Client: The target is a bacterial DUF2442 domain-containing protein, possibly just one domain of it, and I have a 94-residue minibinder.

Target sequence: MFYKVRDVKPCSNYELLVSFMNGETKLYAVAPLFRKWKPFEMLQSTKGLFEQVKVDAGGYGISWNDEIDLSCNELYHNGVPAR

Starting design: SEYERFERLFRNALENLLSYVSSGEFDPEKLYEGFREMVETFRKNLSEKSEYYPYFAPILGAEREVFEKALAGEITREEVKEYLESVYEKLKAQ

Folding the sequences together gives this model.
Amino acid sequence: MFYKVRDVKPCSNYELLVSFMNGETKLYAVAPLFRKWKPFEMLQSTKGLFEQVKVDAGGYGISWNDEIDLSCNELYHNGVPAR
Amino acid sequence: SEYERFERLFRNALENLLSYVSSGEFDPEKLYEGFREMVETFRKNLSEKSEYYPYFAPILGAEREVFEKALAGEITREEVKEYLESVYEKLKAQ
């Protein structure tokens, strides 16, 4: 089964609780990306932006805007099991 | 923009299919089902009247032929993988 995203919940400390269509749930840490990918710095500097995350059509990723997104692959392989 | 949204959709969906083909659990029927889900998502989110439709629809048609051959056993897992890798690299170069 492909690990498409079913739901995403923004949590404290720039963490995401990600539910996958296969029934798995993972925690993904966004903060390490601030030093890796320049556009992600806006998630810290723009109040309220981090909480605006949504699941893209088909669950193939999540996005905050056209500049900042994460694929379902990234979330699945680099997230840690929540249970 | 609409183009950036659809480019993101296509790029991430292609990455998802490639990840499946590269897994140890390859099944041509499941691959084809994943492809059909991608096409349905594209069609639900991109009108045939959109100015961006001509950029994406031909790519999906070419992919259909490859996946139909895989389902029929006419090409191997490695051939499907090589094809998807080439499409993904071309997308990234644009």

How does it sit?

Consultant: All structures and outcomes here come from a structural model, so they are plausible but untested predictions. The binder's first helix does most of the touching. Its Arg8 and Arg11 pair with the target's Asp56, Asp66 and Asp69, while its Leu9, Asn12, Ala13 and Asn16 gather around the target's Tyr60, a loop residue. The second helix reaches the same loop and the target's Lys4. Each design is compared with the parent, meaning the best design so far.

Client: What do Glu4Gln and Glu15Asp, both in the first helix, do?

Consultant: Predicted binding is essentially unchanged, so the parent stays. Binder Gln4 removes a negative charge near the target's Asp66 and Glu67 and hydrogen-bonds to Glu67. Binder Asp15 hydrogen-bonds to the target's Asn73, which Glu15 rests against. These contacts look useful but bring no net gain.

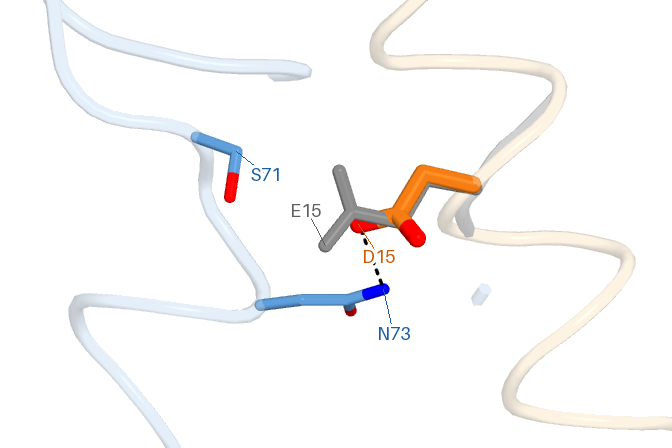
Glu15Asp beside the target's Ser71 and Asn73, with the old side chain gray, the new one orange and target residues blue. Throughout, dashed lines are the polar contacts of just the one model drawn; the text goes by what most predictions agree on, which may be fewer bonds.

Client: And Glu4Lys, with Thr41Val in the second helix?

Consultant: That design is a better predicted binder and becomes the parent. Binder Lys4 turns repulsion into a salt bridge with the target's Glu67. Binder Val41, similar to threonine in shape but nonpolar, lies against the target's Ala57 and Gly58 rather than Ala57 and Tyr60. Either replacement could be responsible.

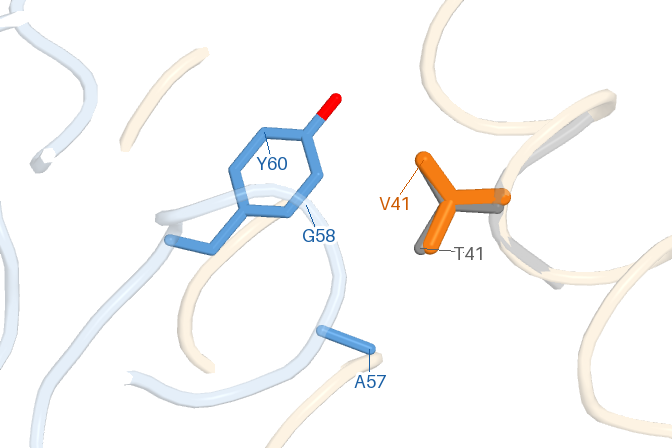
Thr41Val with the target's Ala57, Gly58 and Tyr60.

Client: What about Ala13Trp and Glu15Asn, midway along the first helix?

Consultant: They are predicted to impair binding. Binder Trp13 reaches the target's Phe2 as well as Tyr60, but binder Asn16 loses touch with Tyr60. The shorter Asn15 also gives up the hydrogen bonds that Glu15 makes in this parent to the target's Ser71 and Asn73, which may contribute.

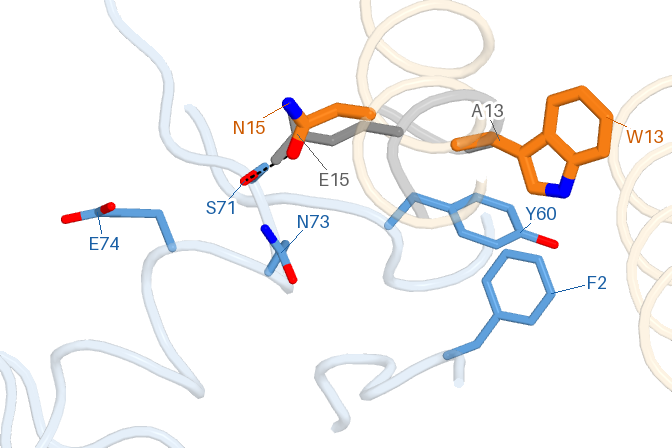
Glu15Asn and Ala13Trp near the target's Phe2, Tyr60, Ser71 and Asn73.

Client: How does Ala13Met fare with Met38Trp in the second helix?

Consultant: It comes out behind in the prediction. Both new side chains contact the target's Tyr60, which binder Met38 only grazes in the parent, while binder Arg8 loses its packing against the target's Asp56. Two enlargements around one ring may crowd it.

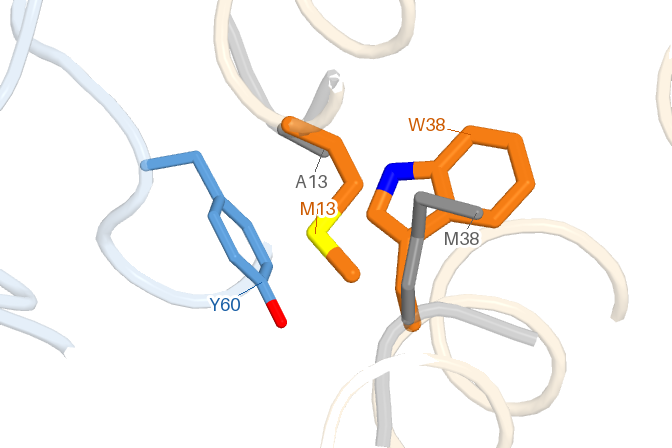
Ala13Met and Met38Trp around the target's Tyr60.

Client: Suppose Ala13Trp is paired with Asn16Leu.

Consultant: Predicted affinity is about level, and neither is kept. Binder Trp13 touches the target's Tyr60, as alanine does. Binder Leu16 trades a hydrogen bond to the target's Asn73 for contact with Tyr3, keeping Phe2, Tyr60 and Cys72. Binder Met38 settles against Tyr60, but Arg8 again packs less against the target's Asp56. Gains and losses may cancel.

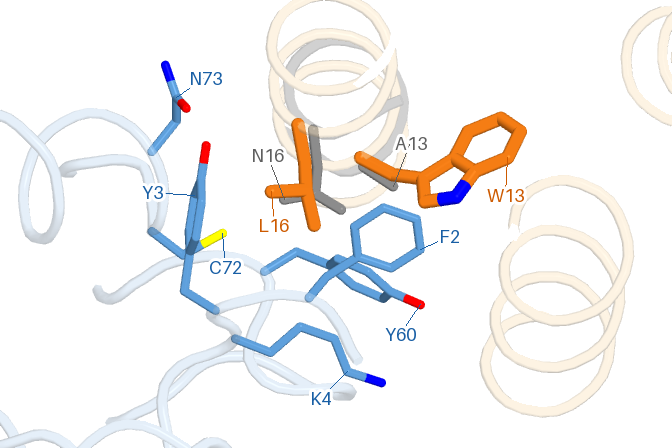
Asn16Leu and Ala13Trp with the target's Phe2, Tyr3, Tyr60, Cys72 and Asn73.

Client: What does Asn45Ser do alone, late in the second helix?

Consultant: It makes no real difference to predicted binding, so Asn45 stays. Both side chains merely brush the target's Ala57, suggesting little depends on this position here. A new hydrogen bond from binder Asn16 to the backbone of the target's Phe2 brings no evident benefit.

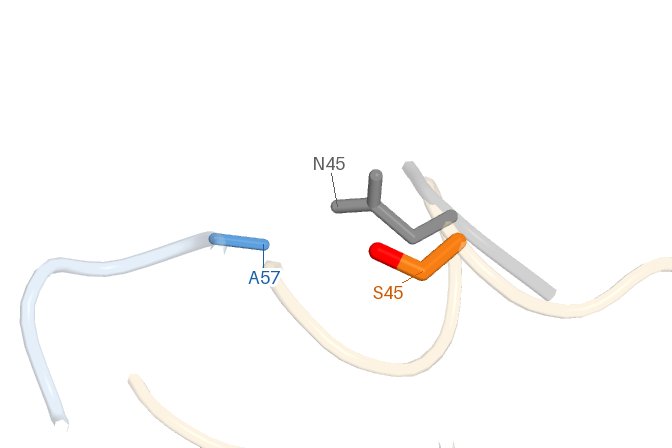
Asn45Ser beside the target's Ala57.

Client: And Tyr20Trp in the first helix, with Val41Leu?

Consultant: The result is a poorer predicted binder. Binder Trp20 meets the target's Phe2 just as tyrosine does. Binder Leu41 shifts from the target's Gly58 to Tyr60, keeping Ala57, and binder Leu9 loses Tyr60. The longer leucine may displace a neighbor, though the tryptophan could also be at fault.

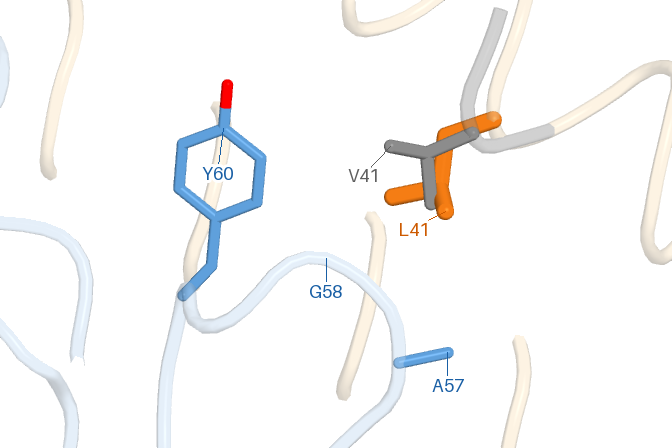
Val41Leu with the target's Ala57, Gly58 and Tyr60.

Client: What happens with the neighboring replacements Asn12Glu and Ala13Ile?

Consultant: Predicted affinity is much lower, and the binder has no reliable placement. In the parent, both positions touch the target's Tyr60, and binder Asn12 also meets the target's Ser71 and hydrogen-bonds to Asp69. Glutamate would put a negative charge near that aspartate, and branched isoleucine may not fit alanine's space, but both explanations are inferences.

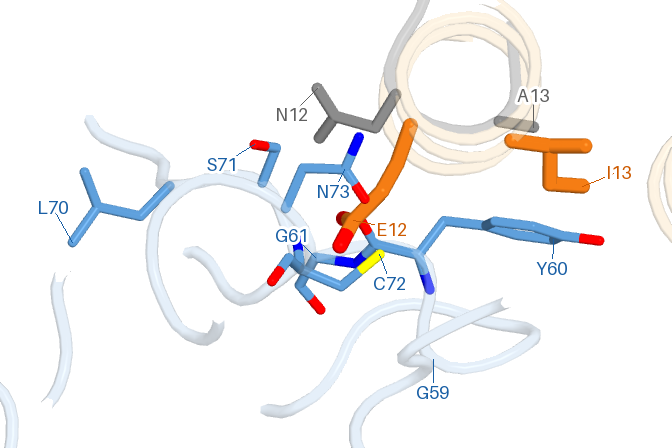
Asn12Glu and Ala13Ile laid onto the parent's pose, near the target's Tyr60, Ser71 and Cys72.

Client: How about Leu9Arg and Asn16Arg?

Consultant: This design falls far behind in the prediction, with no trustworthy arrangement of the complex. The parent's Leu9 and Asn16 both lie against the target's Tyr60. Long, charged arginines are probably hard to bury there, even with acidic target residues nearby.

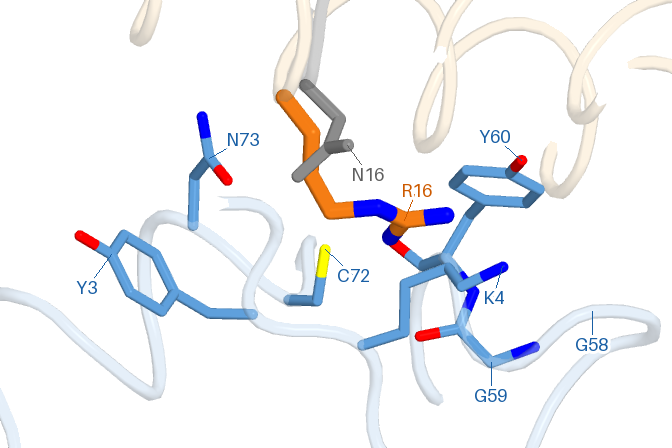
Asn16Arg laid onto the parent's pose, near the target's Tyr3, Lys4, Tyr60 and Cys72.

Client: And Leu9Phe by itself?

Consultant: It is predicted to improve binding and is carried forward. Like leucine, binder Phe9 contacts the target's Tyr60, and binder Asn45 now sits against the target's Ala57. This single replacement earns the credit, probably because a broad aromatic ring fills the space beside the tyrosine better.

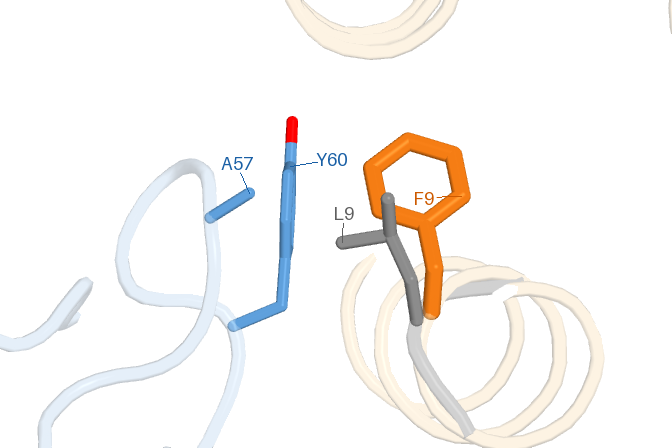
Leu9Phe beside the target's Ala57 and Tyr60.

Client: What do Arg8Tyr and Phe9Ile do to that parent?

Consultant: Predicted affinity is lower. Binder Tyr8 hydrogen-bonds to the target's Ser63 but cannot make arginine's salt bridges with Asp56 and Asp66. Binder Ile9 touches the target's Asp56 instead of Tyr60, and binder Asn45 slips off the target's Ala57. Lost charge pairing and lost aromatic packing are both plausible causes.

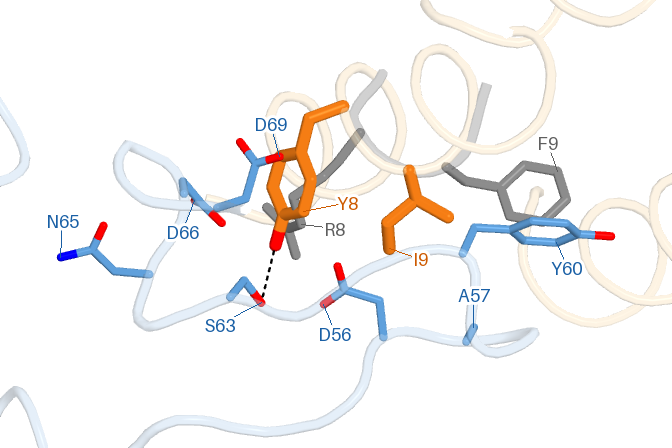
Arg8Tyr and Phe9Ile with the target's Asp56, Tyr60, Ser63, Asp66 and Asp69.

Client: What about Leu46Phe, in the loop after the second helix, with Tyr83Phe in the fourth helix?

Consultant: They come out ahead in the prediction and give the new parent. The contacts hardly explain why. Neither original residue steadily touches the target, nor does Phe83, and Phe46 only skims the target's Ala57. Binder Lys30 gains contact with the target's Met1. An effect on the binder's own packing is possible.

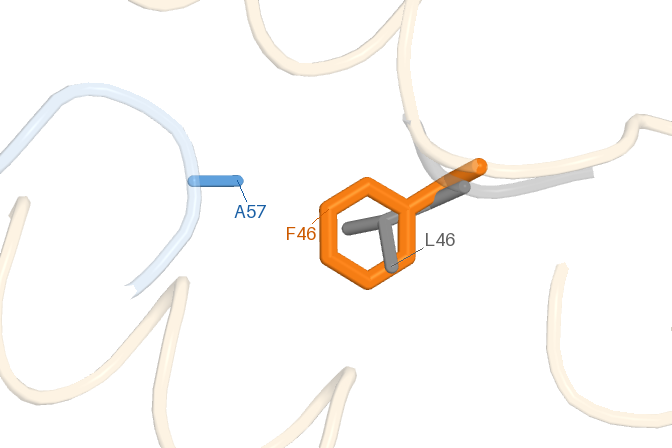
Leu46Phe near the target's Ala57.

Client: And Arg11Gln in the first helix, with Phe46Ile?

Consultant: Those make a poorer predicted binder. Neutral Gln11 loses arginine's salt bridge to the target's Asp69. Binder Ile46 makes no lasting target contact, and binder Asn45 leaves the target's Ala57. The salt bridge is the clearest loss, though its effect is not isolated.

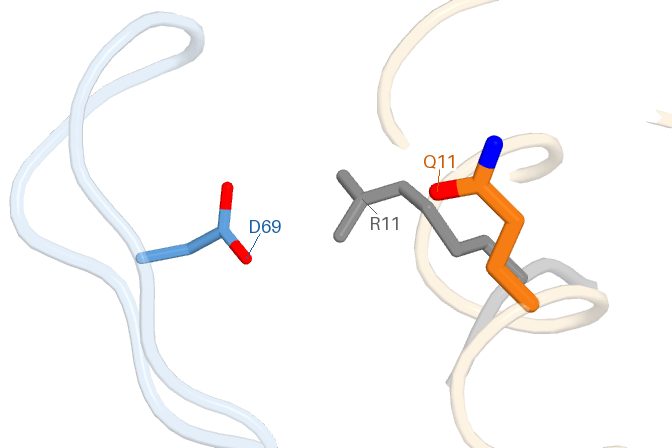
Arg11Gln near the target's Asp69.

Client: How does Asn16Leu fare with Gln94Met, at the binder's C-terminus?

Consultant: Predicted affinity is higher, and both pass into the parent. Binder Leu16 gives up hydrogen bonds to the target's Phe2 and Asn73 and nestles among Met1, Tyr3, Lys4, Tyr60 and Cys72. The binder's Leu17, Ser19 and Ser1 gain contacts with the target's Met1, Tyr3 and Asp66, respectively. Position 94 makes no steady contact, so leucine filling a largely nonpolar site is the likelier cause. It shows no net gain alongside Trp13 in an earlier parent, however, so context seems to matter.

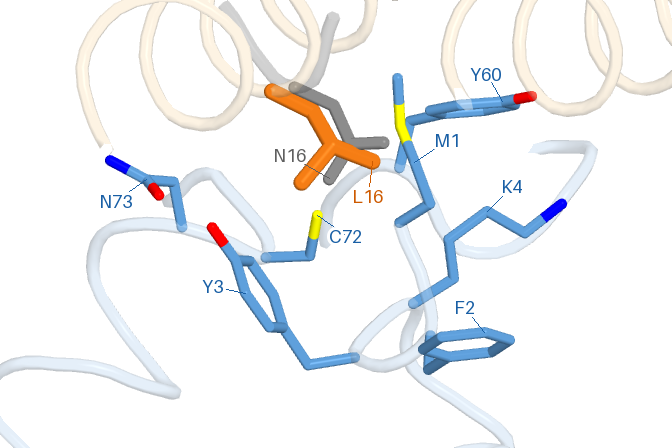
Asn16Leu among the target's Met1, Tyr3, Lys4, Tyr60 and Cys72.

Client: What about Ser1Tyr at the N-terminus, with Leu17Ile in the first helix?

Consultant: The pair is predicted to impair binding. Binder Tyr1 keeps the backbone hydrogen bond to the target's Asp66 but loses the one from serine's side chain. Binder Ile17 still touches the target's Met1. The missing bond may matter, as may isoleucine's poorer fit to a helix.

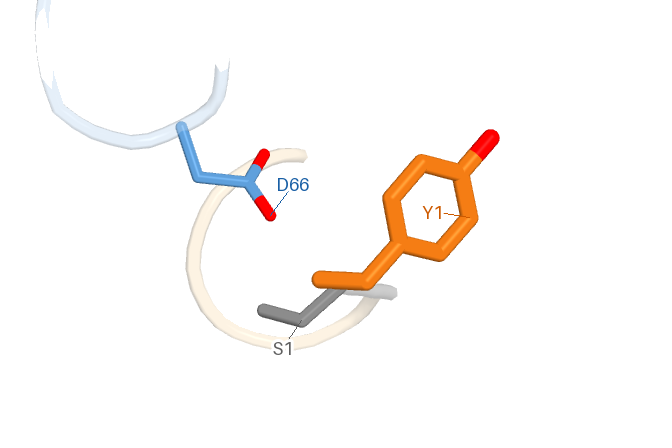
Ser1Tyr beside the target's Asp66.

Client: And Arg8Asp with Ser19Gly, both in the first helix?

Consultant: That is a much poorer predicted binder, and its pose moves. Binder Asp8 forfeits the salt bridges to the target's Asp56 and Asp66 and puts like charge beside Asp69. Binder Gly19 loses serine's hydrogen bonds to the target's Tyr3 and Asn73 and may loosen the helix. The binder's Ser1, Lys4 and Tyr20 lose contacts too, so the disruption spans the helix.

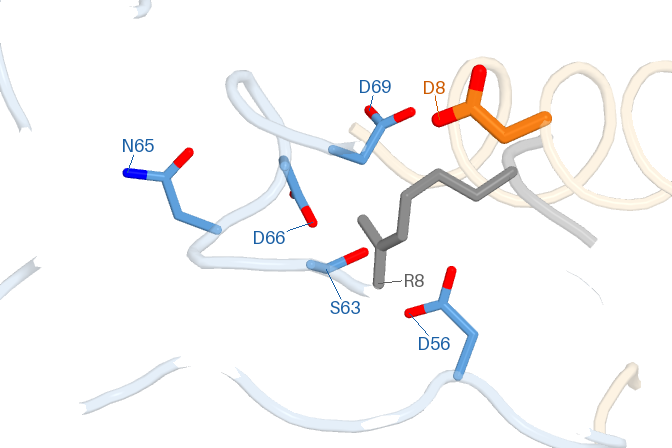
Arg8Asp among the target's Asp56, Ser63, Asp66 and Asp69.

Client: What do Ser1Thr and, in the second helix, Glu37Phe do?

Consultant: They come out behind in the prediction. Binder Thr1 has a hydroxyl, yet keeps only the backbone bond to the target's Asp66. Binder Phe37 exchanges a salt bridge with the target's Lys4 for packing against that lysine and Tyr60, while binder Val41 loses the Tyr60 contact it has in this parent. The added nonpolar surface apparently fails to repay these losses.

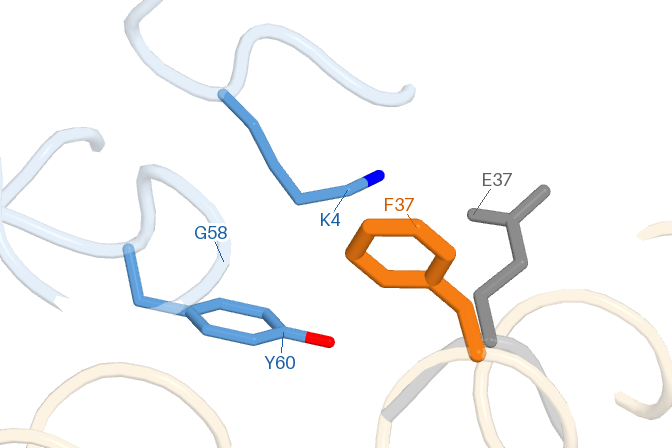
Glu37Phe with the target's Lys4, Gly58 and Tyr60.

Client: And Leu31Met with Asn45Gln, both in the second helix?

Consultant: Predicted binding holds about steady, so the parent stays. Binder Met31 drops leucine's faint contact with the target's Met1, and Gln45 meets the target's Ala57 as asparagine does. Binder Phe46 gains packing on Ala57 while Val41 loses Tyr60, perhaps an even trade.

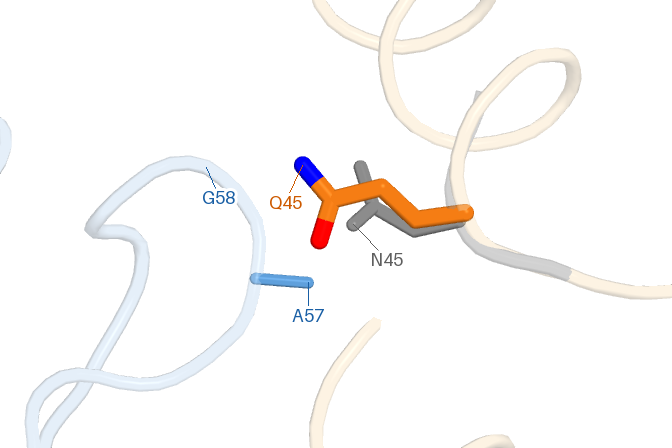
Asn45Gln beside the target's Ala57 and Gly58.

Client: Which design is best overall?

Consultant: The one carrying Glu4Lys, Leu9Phe, Asn16Leu, Thr41Val, Leu46Phe, Tyr83Phe and Gln94Met. It is a far better predicted binder than the starting design, with a confidently modelled interface.

Final design: SEYKRFERFFRNALELLLSYVSSGEFDPEKLYEGFREMVEVFRKNFSEKSEYYPYFAPILGAEREVFEKALAGEITREEVKEFLESVYEKLKAM

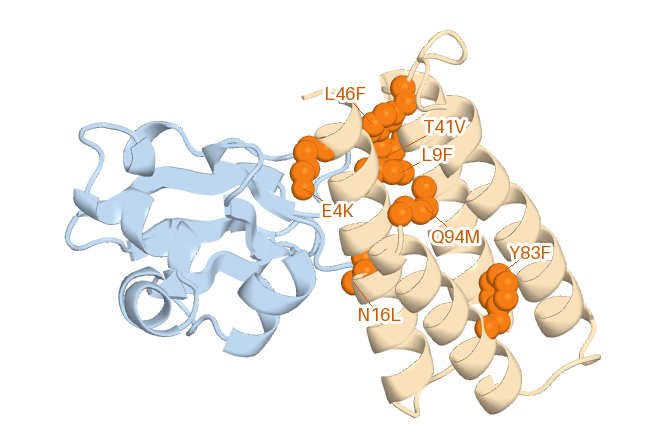
The whole final complex, with the target pale blue, the binder pale orange and side chains that differ from the start as orange spheres.

Client: So what does this target want from a binder?

Consultant: The predictions favor a fitted, largely nonpolar surface around the target's Tyr60: an aromatic ring at binder position 9, leucine at 16, and compact Asn12, Ala13 and Val41, with Met38 alongside. Only Phe9's benefit is isolated; the other preferences are inferred from paired replacements.

Around that center, they favor complementary charges: binder Arg8 and Arg11 for the target's Asp56, Asp66 and Asp69, lysine at binder position 4 near Asp66 and Glu67, and binder Glu37 for the target's Lys4. The binder's Ser1, Glu15 and Ser19 supply hydrogen bonds. Position 45 tolerates different polar side chains, while the contributions of Phe46, Phe83 and Met94 remain unexplained.

The predictions argue against acidic residues at binder positions 8 and 12, arginines at 9 and 16, and trading salt bridges for packing. Extra bulk at 13, 38 or 41 brings no predicted gain in the combinations tried, so touching the target's Tyr60 appears to matter less than fitting around it.